The target is a RelE/ParE family toxin of a type II toxin-antitoxin system from unclassified *Bacteroides*, and the sequence shown may be only one domain of it. Toxins of this family slow bacterial growth unless a partner antitoxin holds them in check.

Target sequence: MTYRFSPQSKDDMDAIEKYYINIGNTQTGDHILESILSCVETLCSHPHLGHPEPMLREFPQGFRTFVDVPNYKIVYWLEEDIVKVATIFDCRQRPEKMYEIISWNNTWLCEPQVDKQYKYK

The binder is a nanobody, a single antibody domain that reaches its target mainly through three loops, CDR1, CDR2 and CDR3. Numbering is sequential along each chain, not an antibody scheme.

Starting nanobody: QVQLQESGGGLVQAGGSLRLSCAASGRTFRIRAMGWFRQAPGTEREFVAAIYVFDGTTYYADSVKGRFTISIDKAKNTVYLQMNSLKPEDTAVYYCAALTILSKDDEFDYWGQGTQVTVSS

In silico complex, binder last:
């Protein structure tokens, strides 16, 4: 399997980086991003290692979560041998925020990634 | 954030071979793919080859398939382009490019300065 980061998840990772730059601890931000990428790579080998997410059960994608230490959930689903990362959720937020994020991102959640095998413009 | 440095360009006779190198530095953990593009005077920059770091998947432009081979040394964060059976039509400035986990729409958005390859008849 391989992986894809959604536009939302890229924004989430960018926000993590910016937060730690702003507080003068860029190294921690980099470590968190490295850990997130390592976890996503592990999910490519063990895609069912995360658990079905009860809060997101009504969505047809079949969202799963995997906890990345100490404060983040990797929210993902599986499609056509691809681990698709929907969002990197900061667990210090209200849990209902996860549902709101997924609900707001309807377009990318409903459409397969069609260009994977013919990349580059 | 990511810096790319090409080397190995030069002048070579038609039918000859040349090996390009591109070393990545900076926050290299973010690199998903590395590749090569080229541009001849009066033409648009065109895709040559790419390799995905995680699974080693390679892509080639039709014009170079069977003649060019892309490879990566992950430990050195260095990508190579072995160019065999060179033709005068391969004459161009060759650019190394990188795609990161934060790159939008899977577009290459980090670029080297380019190295000249000239194939004489």
């Amino acid at each position: 399997m391989t992986y894809r980061f959604s536009p939302q998840s890229k924004d989430d990772m960018d926000a993590i980086e910016k937060y730690y730059i702003n507080i003068g601890n860029t190294q921690t931000g980099d470590h968190i991003l490295e850990s997130i990428l390592s976890c996503v790579e592990t999910l490519c080998s063990h895609p069912h290692l995360g658990h079905p997410e009860p809060m997101l059960r009504e969505f047809p994608q079949g969202f799963r979560t995997f906890v990345d230490v100490p404060n983040y959930k990797i929210v993902y689903w599986l499609e056509e041998d691809i681990v698709k990362v929907a969002t990197i959720f900061d667990c210090r937020q209200r849990p209902e925020k996860m549902y709101e994020i997924i609900s707001w991102n309807n377009t990318w959640l409903c459409e397969p990634q069609v260009d994977k095998q013919y990349k580059y413009k | 954030q990511v810096q790319l440095q090409e080397s190995g360009g030069g002048l070579v006779q038609a039918g000859g071979s040349l090996r390009l190198s591109c070393a990545a530095s900076g926050r290299t953990f973010r690199i998903r793919a590395m590749g090569w593009f080229r541009q001849a005077p009066g033409t648009e920059r065109e895709f040559v080859a790419a390799i995905y770091v995680f699974d080693g998947t390679t892509y080639y432009a039709d014009s170079v398939k069977g003649r060019f081979t892309i490879s990566i040394d992950k430990a050195k964060n260095t990508v190579y382009l072995q160019m065999n059976s060179l033709k005068p039509e391969d004459t161009a400035v060759y650019y190394c490019a990188a795609l990161t986990i934060l790159s939008k729409d899977d577009e290459f958005d980090y670029w080297g300065q380019g190295t000249q390859v000239t194939v004489s008849s």

The site on the target combines three surfaces. Helices supply acidic residues (Asp14, Glu17, Asp30, Glu34) along with greasy ones (Met13, Leu33, Leu37). A strand adds Tyr3, Arg4 and Phe5, and the C-terminal tail, with Tyr118, Tyr120 and Lys121, lies at the edge.

In the starting model, binder Arg27 and Arg30 in CDR1 both formed salt bridges with target Glu17 and Asp30, and Phe29 lay between the two arginines in sequence, against Asp30, Leu33 and Glu34. Arg32 rested on Tyr3. In CDR2, Phe54 met Tyr3, Glu41 and Cys44. In CDR3, Ile101 covered Phe5 and Leu37, Leu102 covered Met13, the backbone of Ser103 hydrogen-bonded to Lys10, and Asp106 paired with Arg4.

Structures and verdicts alike were computed, not measured: a model judged whether each mutation should strengthen, weaken or leave unchanged the binding. Each design was compared with the parent, the best design so far, which at first was the starting nanobody.

## Design 1: F29H

This mutation put histidine in the middle of CDR1, and it was predicted to be harmful. Phe29 had lain across Asp30, Leu33 and Glu34 of the target. His29 kept only Glu34, adding a hydrogen bond to it, and the salt bridge between binder Asp106 and target Arg4 disappeared as well. A smaller, more polar ring probably covers the greasy part of this helix less well. The parent stayed as it was.

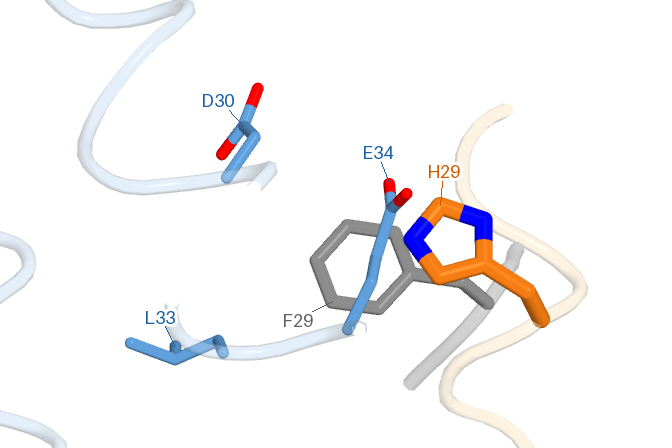
Close-up of F29H, with the old side chain in gray, the new one in orange and target residues Asp30, Leu33 and Glu34 in blue. Here and below, any dashes link polar atoms that lie close in one sampled model; the text follows the consensus of the predictions, so the two can differ.

## Design 2: L102S

Serine replaced leucine in CDR3, a predicted loss. Leu102 had sat against target Met13, whereas Ser102 hydrogen-bonded to Asp14 instead. The whole pose moved: Ile101 reached Met13 and Asp55 bonded to Thr2, but Arg30 lost its salt bridge with Asp30 and Arg32 left Tyr3. One polar bond probably did not repay the lost greasy contact, though the shift blurs the cause. The parent was unchanged.

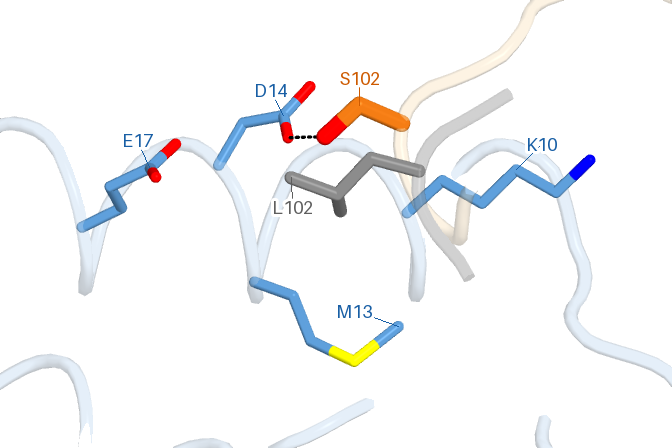
Close-up of L102S, with target residues Lys10, Met13, Asp14 and Glu17.

## Design 3: F54Y

In CDR2, tyrosine took the place of phenylalanine, and the model expected harm. That is surprising from the contacts alone. Tyr54 kept Tyr3, Glu41 and Cys44, added Thr2, and its side chain hydrogen-bonded to the backbone of Glu41. Asp55 also gained a bond to Thr2. Perhaps the added hydroxyl is costly to bury here, but the contacts do not show it. Phe54 remained in the parent.

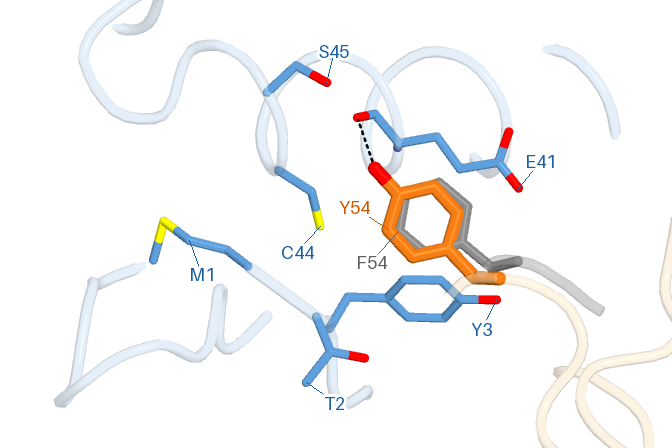
Close-up of F54Y, with target residues Met1, Thr2, Tyr3, Glu41, Cys44 and Ser45.

## Design 4: A33M

Methionine, much bulkier than alanine, went in at the end of CDR1. The prediction was again a loss. Neither Ala33 nor Met33 held any lasting contact with the target, so the interface offers no explanation. The larger side chain may have disturbed the nanobody's own packing, but that is a guess. Ala33 was kept.

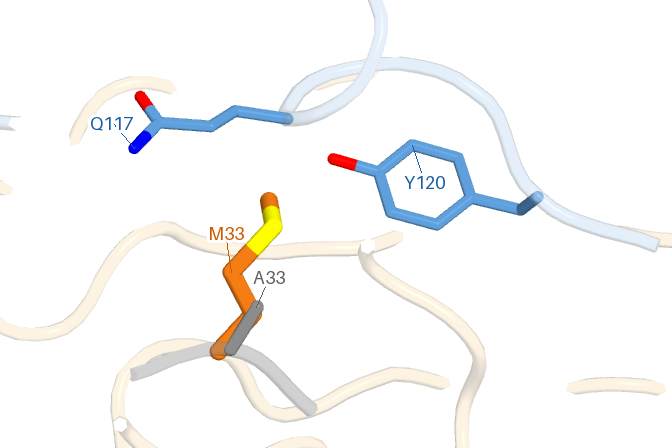
Close-up of A33M, with target residues Gln117 and Tyr120.

## Design 5: R32P

Proline replaced arginine in CDR1, and this too was predicted to be harmful. Arg32 had rested on target Tyr3 despite having the like-charged Arg4 nearby. Pro32 only grazed Tyr3, while Asp55 picked up a hydrogen bond to Thr2. The long arginine side chain probably earned more from Tyr3 than it paid for sitting near Arg4. The parent did not change.

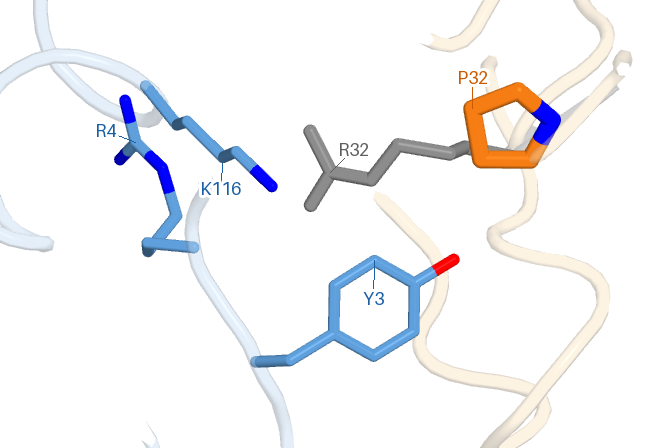
Close-up of R32P, with target residues Tyr3, Arg4 and Lys116.

## Design 6: D105A

This CDR3 mutation removed an acidic side chain, and the change was predicted to be harmless, with no real gain or loss. Asp105 had made only slight contact with target Lys10, and Ala105 did the same. Elsewhere, Asp55 gained a hydrogen bond to Thr2 and Asp106 lost its salt bridge with Arg4. A residue so marginal to the interface probably has little to lose. With no improvement, the parent kept Asp105.

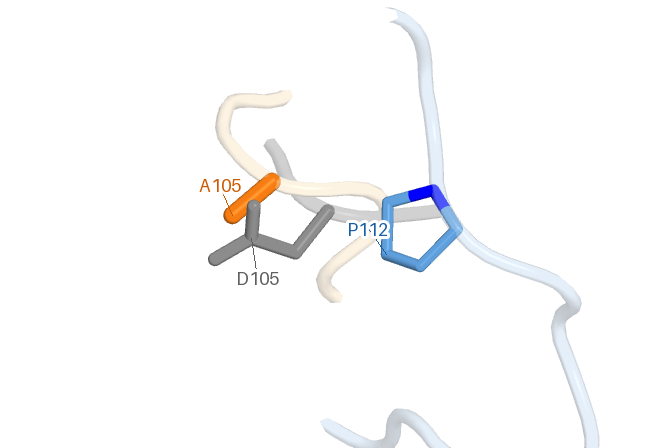
Close-up of D105A, with target residue Pro112.

## Design 7: R27Y

Tyrosine replaced the first arginine of CDR1, bringing a large predicted loss. Arg27 had formed salt bridges with both Glu17 and Asp30. Tyr27 still touched Asp30 and hydrogen-bonded to it, but Glu17 was left without this partner, and the Asp106 bridge to Arg4 was gone too. Beside two acids, a neutral ring is probably a poor substitute for a positive charge. Arg27 stayed.

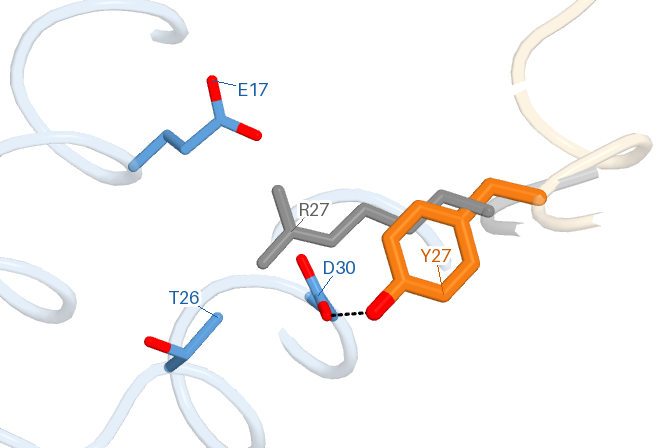
Close-up of R27Y, with target residues Glu17, Thr26 and Asp30.

## Design 8: F108R

Near the end of CDR3, arginine replaced phenylalanine, and the result was a predicted loss. Phe108 had made only light contact with target Tyr120; Arg108 brushed Tyr120 and Lys121. The pose shifted, Leu102 moved onto Asp14, and Asp106 let go of Arg4. Placing a positive charge beside Lys121 is probably unfavorable, though the shift may matter as much. The parent held.

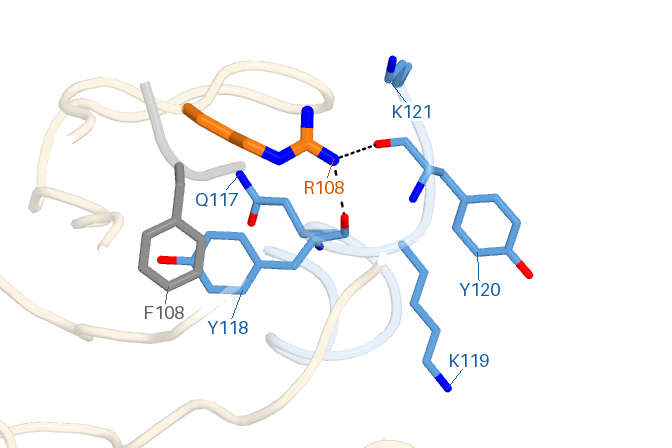
Close-up of F108R, with target residues Gln117, Tyr118, Lys119, Tyr120 and Lys121.

## Design 9: S103P

Proline entered CDR3 in place of serine and was predicted to be harmful. The backbone of residue 103 still hydrogen-bonded to Lys10, so that contact is not the reason. The pose shifted, however. Arg32 found Glu111, Tyr52 met Val114 and Tyr59 met Asp115, while Ile101 left Phe5 and Asp106 lost Arg4. Proline's rigidity may have forced the loop to move. Ser103 was retained.

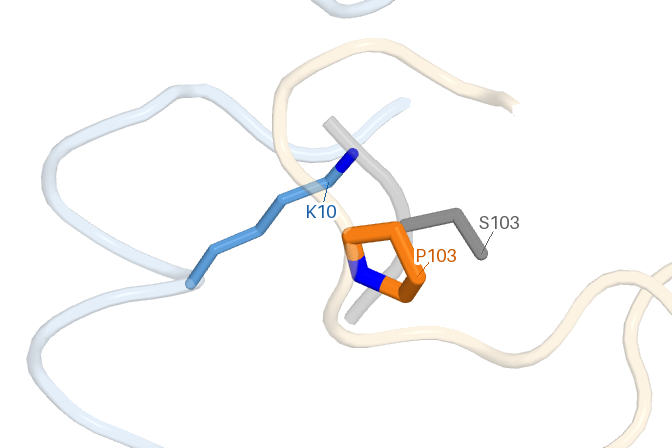
Close-up of S103P, with target residue Lys10.

## Design 10: I101N

Asparagine replaced isoleucine in CDR3, with a large predicted loss. Asn101 touched the same target residues as Ile101 had, Phe5 and Leu37, and the only listed change elsewhere was the missing Asp106 salt bridge with Arg4. The likely problem is the kind of contact: a polar amide gains little against two greasy side chains. Ile101 stayed in the parent.

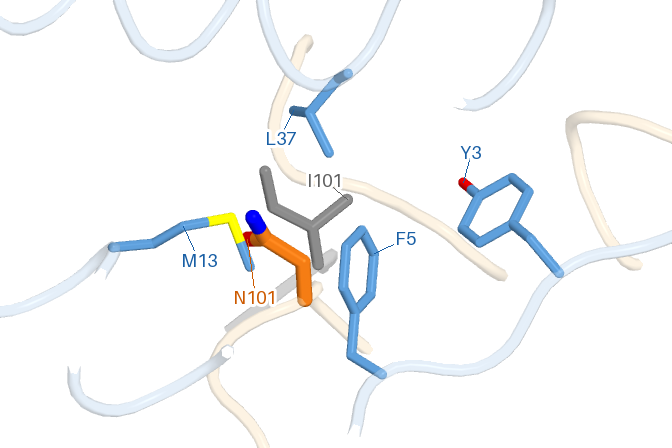
Close-up of I101N, with target residues Tyr3, Phe5, Met13 and Leu37.

## Design 11: I101Y

The same position now received tyrosine, and harm was predicted once more, though less than with asparagine. Tyr101 covered Phe5 and Leu37 and added Met13, the spot Leu102 had occupied. Leu102 moved to Asp14, and Arg30 lost its salt bridge with Asp30. The bigger ring probably crowded its neighbor, so its extra contact came at a price. The parent was unchanged.

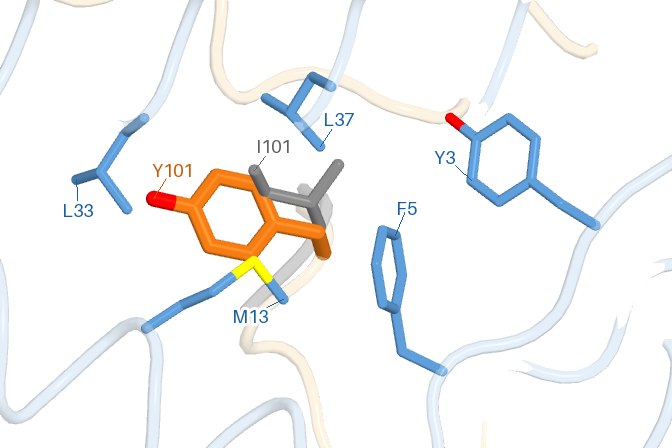
Close-up of I101Y, with target residues Tyr3, Phe5, Met13, Leu33 and Leu37.

## Design 12: S103D

Aspartate replaced serine in CDR3, and the prediction was neutral. The backbone bond to Lys10 survived, and the new acidic side chain formed a salt bridge with Lys121. Meanwhile, Arg30 lost its bridge to Asp30 and Arg32 came away from Tyr3. The new charge pair may have been offset by these losses in CDR1. The parent kept Ser103.

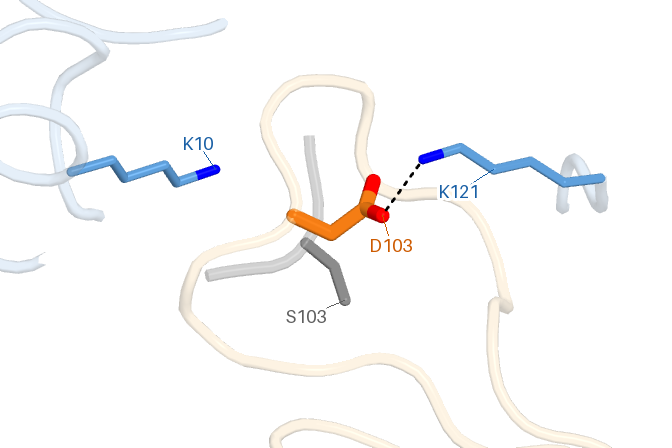
Close-up of S103D, with target residues Lys10 and Lys121.

## Design 13: L102D

Position 102 was changed again, this time to aspartate, and a large loss was predicted. The model could not settle on a reliable placement for this design, so no new contacts can be read. Leu102 had covered Met13. An acid there gives up that greasy contact and probably also meets repulsion from nearby Asp14. Leu102 remained.

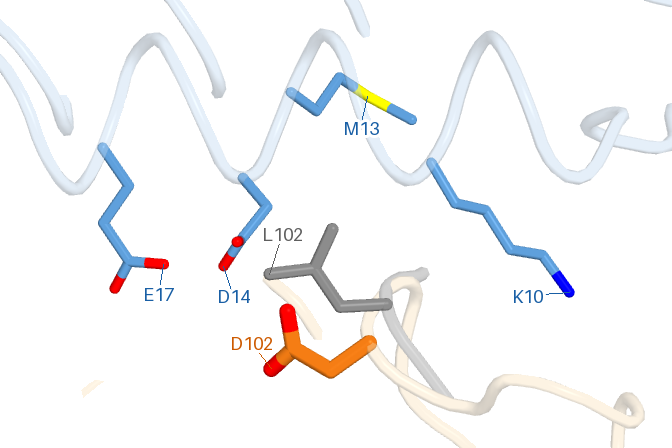
Close-up of L102D, with target residues Lys10, Met13, Asp14 and Glu17.

## Design 14: F54W

Tryptophan replaced phenylalanine in CDR2, another large predicted loss. Here too the modelled complex was not trustworthy, which leaves no contacts to compare with those Phe54 had made to Tyr3, Glu41 and Cys44. The larger double ring may simply not fit this spot. The parent was still the starting nanobody.

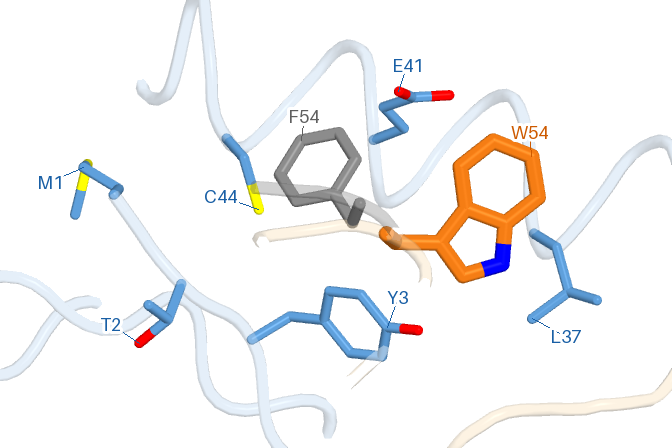
Close-up of F54W, with target residues Met1, Thr2, Tyr3, Leu37, Glu41 and Cys44.

## Design 15: F29W

Tryptophan now took position 29 in CDR1, and the mutation was predicted to be helpful. Trp29 kept all three of phenylalanine's neighbors, Asp30, Leu33 and Glu34, and added a hydrogen bond to Glu34. A broad, greasy ring that can also hydrogen-bond probably suits this mixed surface. Trp29 was carried forward, making this design the new parent.

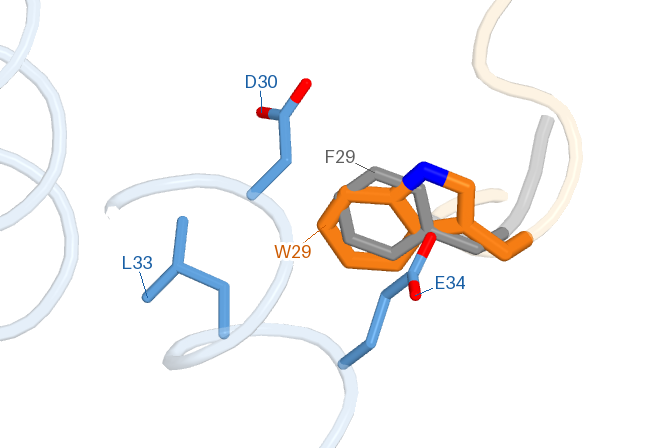
Close-up of F29W, with target residues Asp30, Leu33 and Glu34.

## Design 16: R30I

With Trp29 in place, isoleucine replaced the second arginine of CDR1: a predicted gain. Arg30 had formed salt bridges with Glu17 and Asp30, whereas Ile30 held no steady contact with the target. Trp29 also lost its hydrogen bond to Glu34, while Asp55 settled against Thr2. These contacts do not explain the improvement. One possibility is that Arg27, still bridging both acids, made the second arginine dispensable. Ile30 joined Trp29 in the parent.

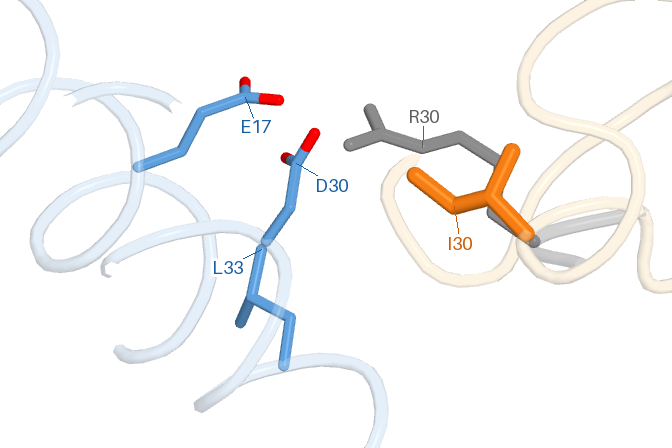
Close-up of R30I, with target residues Glu17, Asp30 and Leu33.

## The resulting design

The best design carried F29W + R30I, and its predicted improvement over the starting nanobody was large.

Final nanobody: QVQLQESGGGLVQAGGSLRLSCAASGRTWIIRAMGWFRQAPGTEREFVAAIYVFDGTTYYADSVKGRFTISIDKAKNTVYLQMNSLKPEDTAVYYCAALTILSKDDEFDYWGQGTQVTVSS

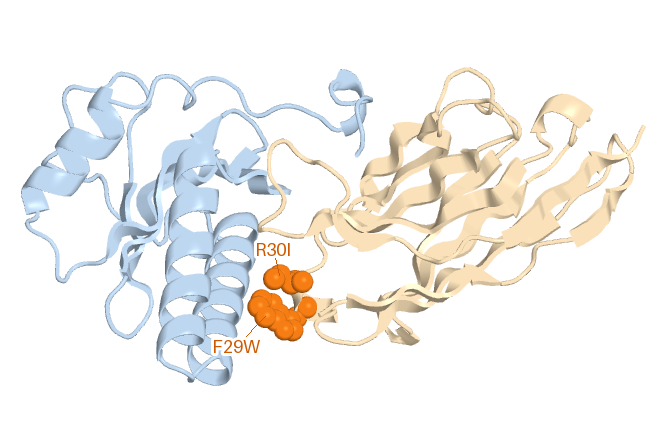
The whole final complex, with the target in pale blue, the binder in pale orange and the side chains that differ from the start as orange spheres.

## What this target wants from a binder

The predictions favor a positive charge at position 27, facing Glu17 and Asp30; tyrosine there was strongly disfavored. The acids did not seem to need a second arginine at position 30, where isoleucine was preferred once Trp29 was present. Position 29 favors a large aromatic side chain over Asp30, Leu33 and Glu34: tryptophan was preferred to phenylalanine, and phenylalanine to histidine.

Position 54 favors phenylalanine exactly, since both tyrosine and tryptophan were expected to weaken binding. In CDR3, position 101 favors a greasy side chain of moderate size against Phe5 and Leu37, and position 102 favors leucine over Met13, with serine disfavored and aspartate more so. Position 103 offers its backbone to Lys10. It tolerated aspartate but not proline.

Arg32 seems worth keeping against Tyr3, although only proline was tried in its place. The predictions advise against adding positive charge near Lys121, or bulk at position 33, where the cause remains unclear. The Asp106 bridge to Arg4 is an uncertain guide: it vanished in several weaker designs, but also in a neutral one, and the final model lacks it. Contact counts mislead too, as F54Y gained contacts and was disfavored, while R30I lost them and was favored.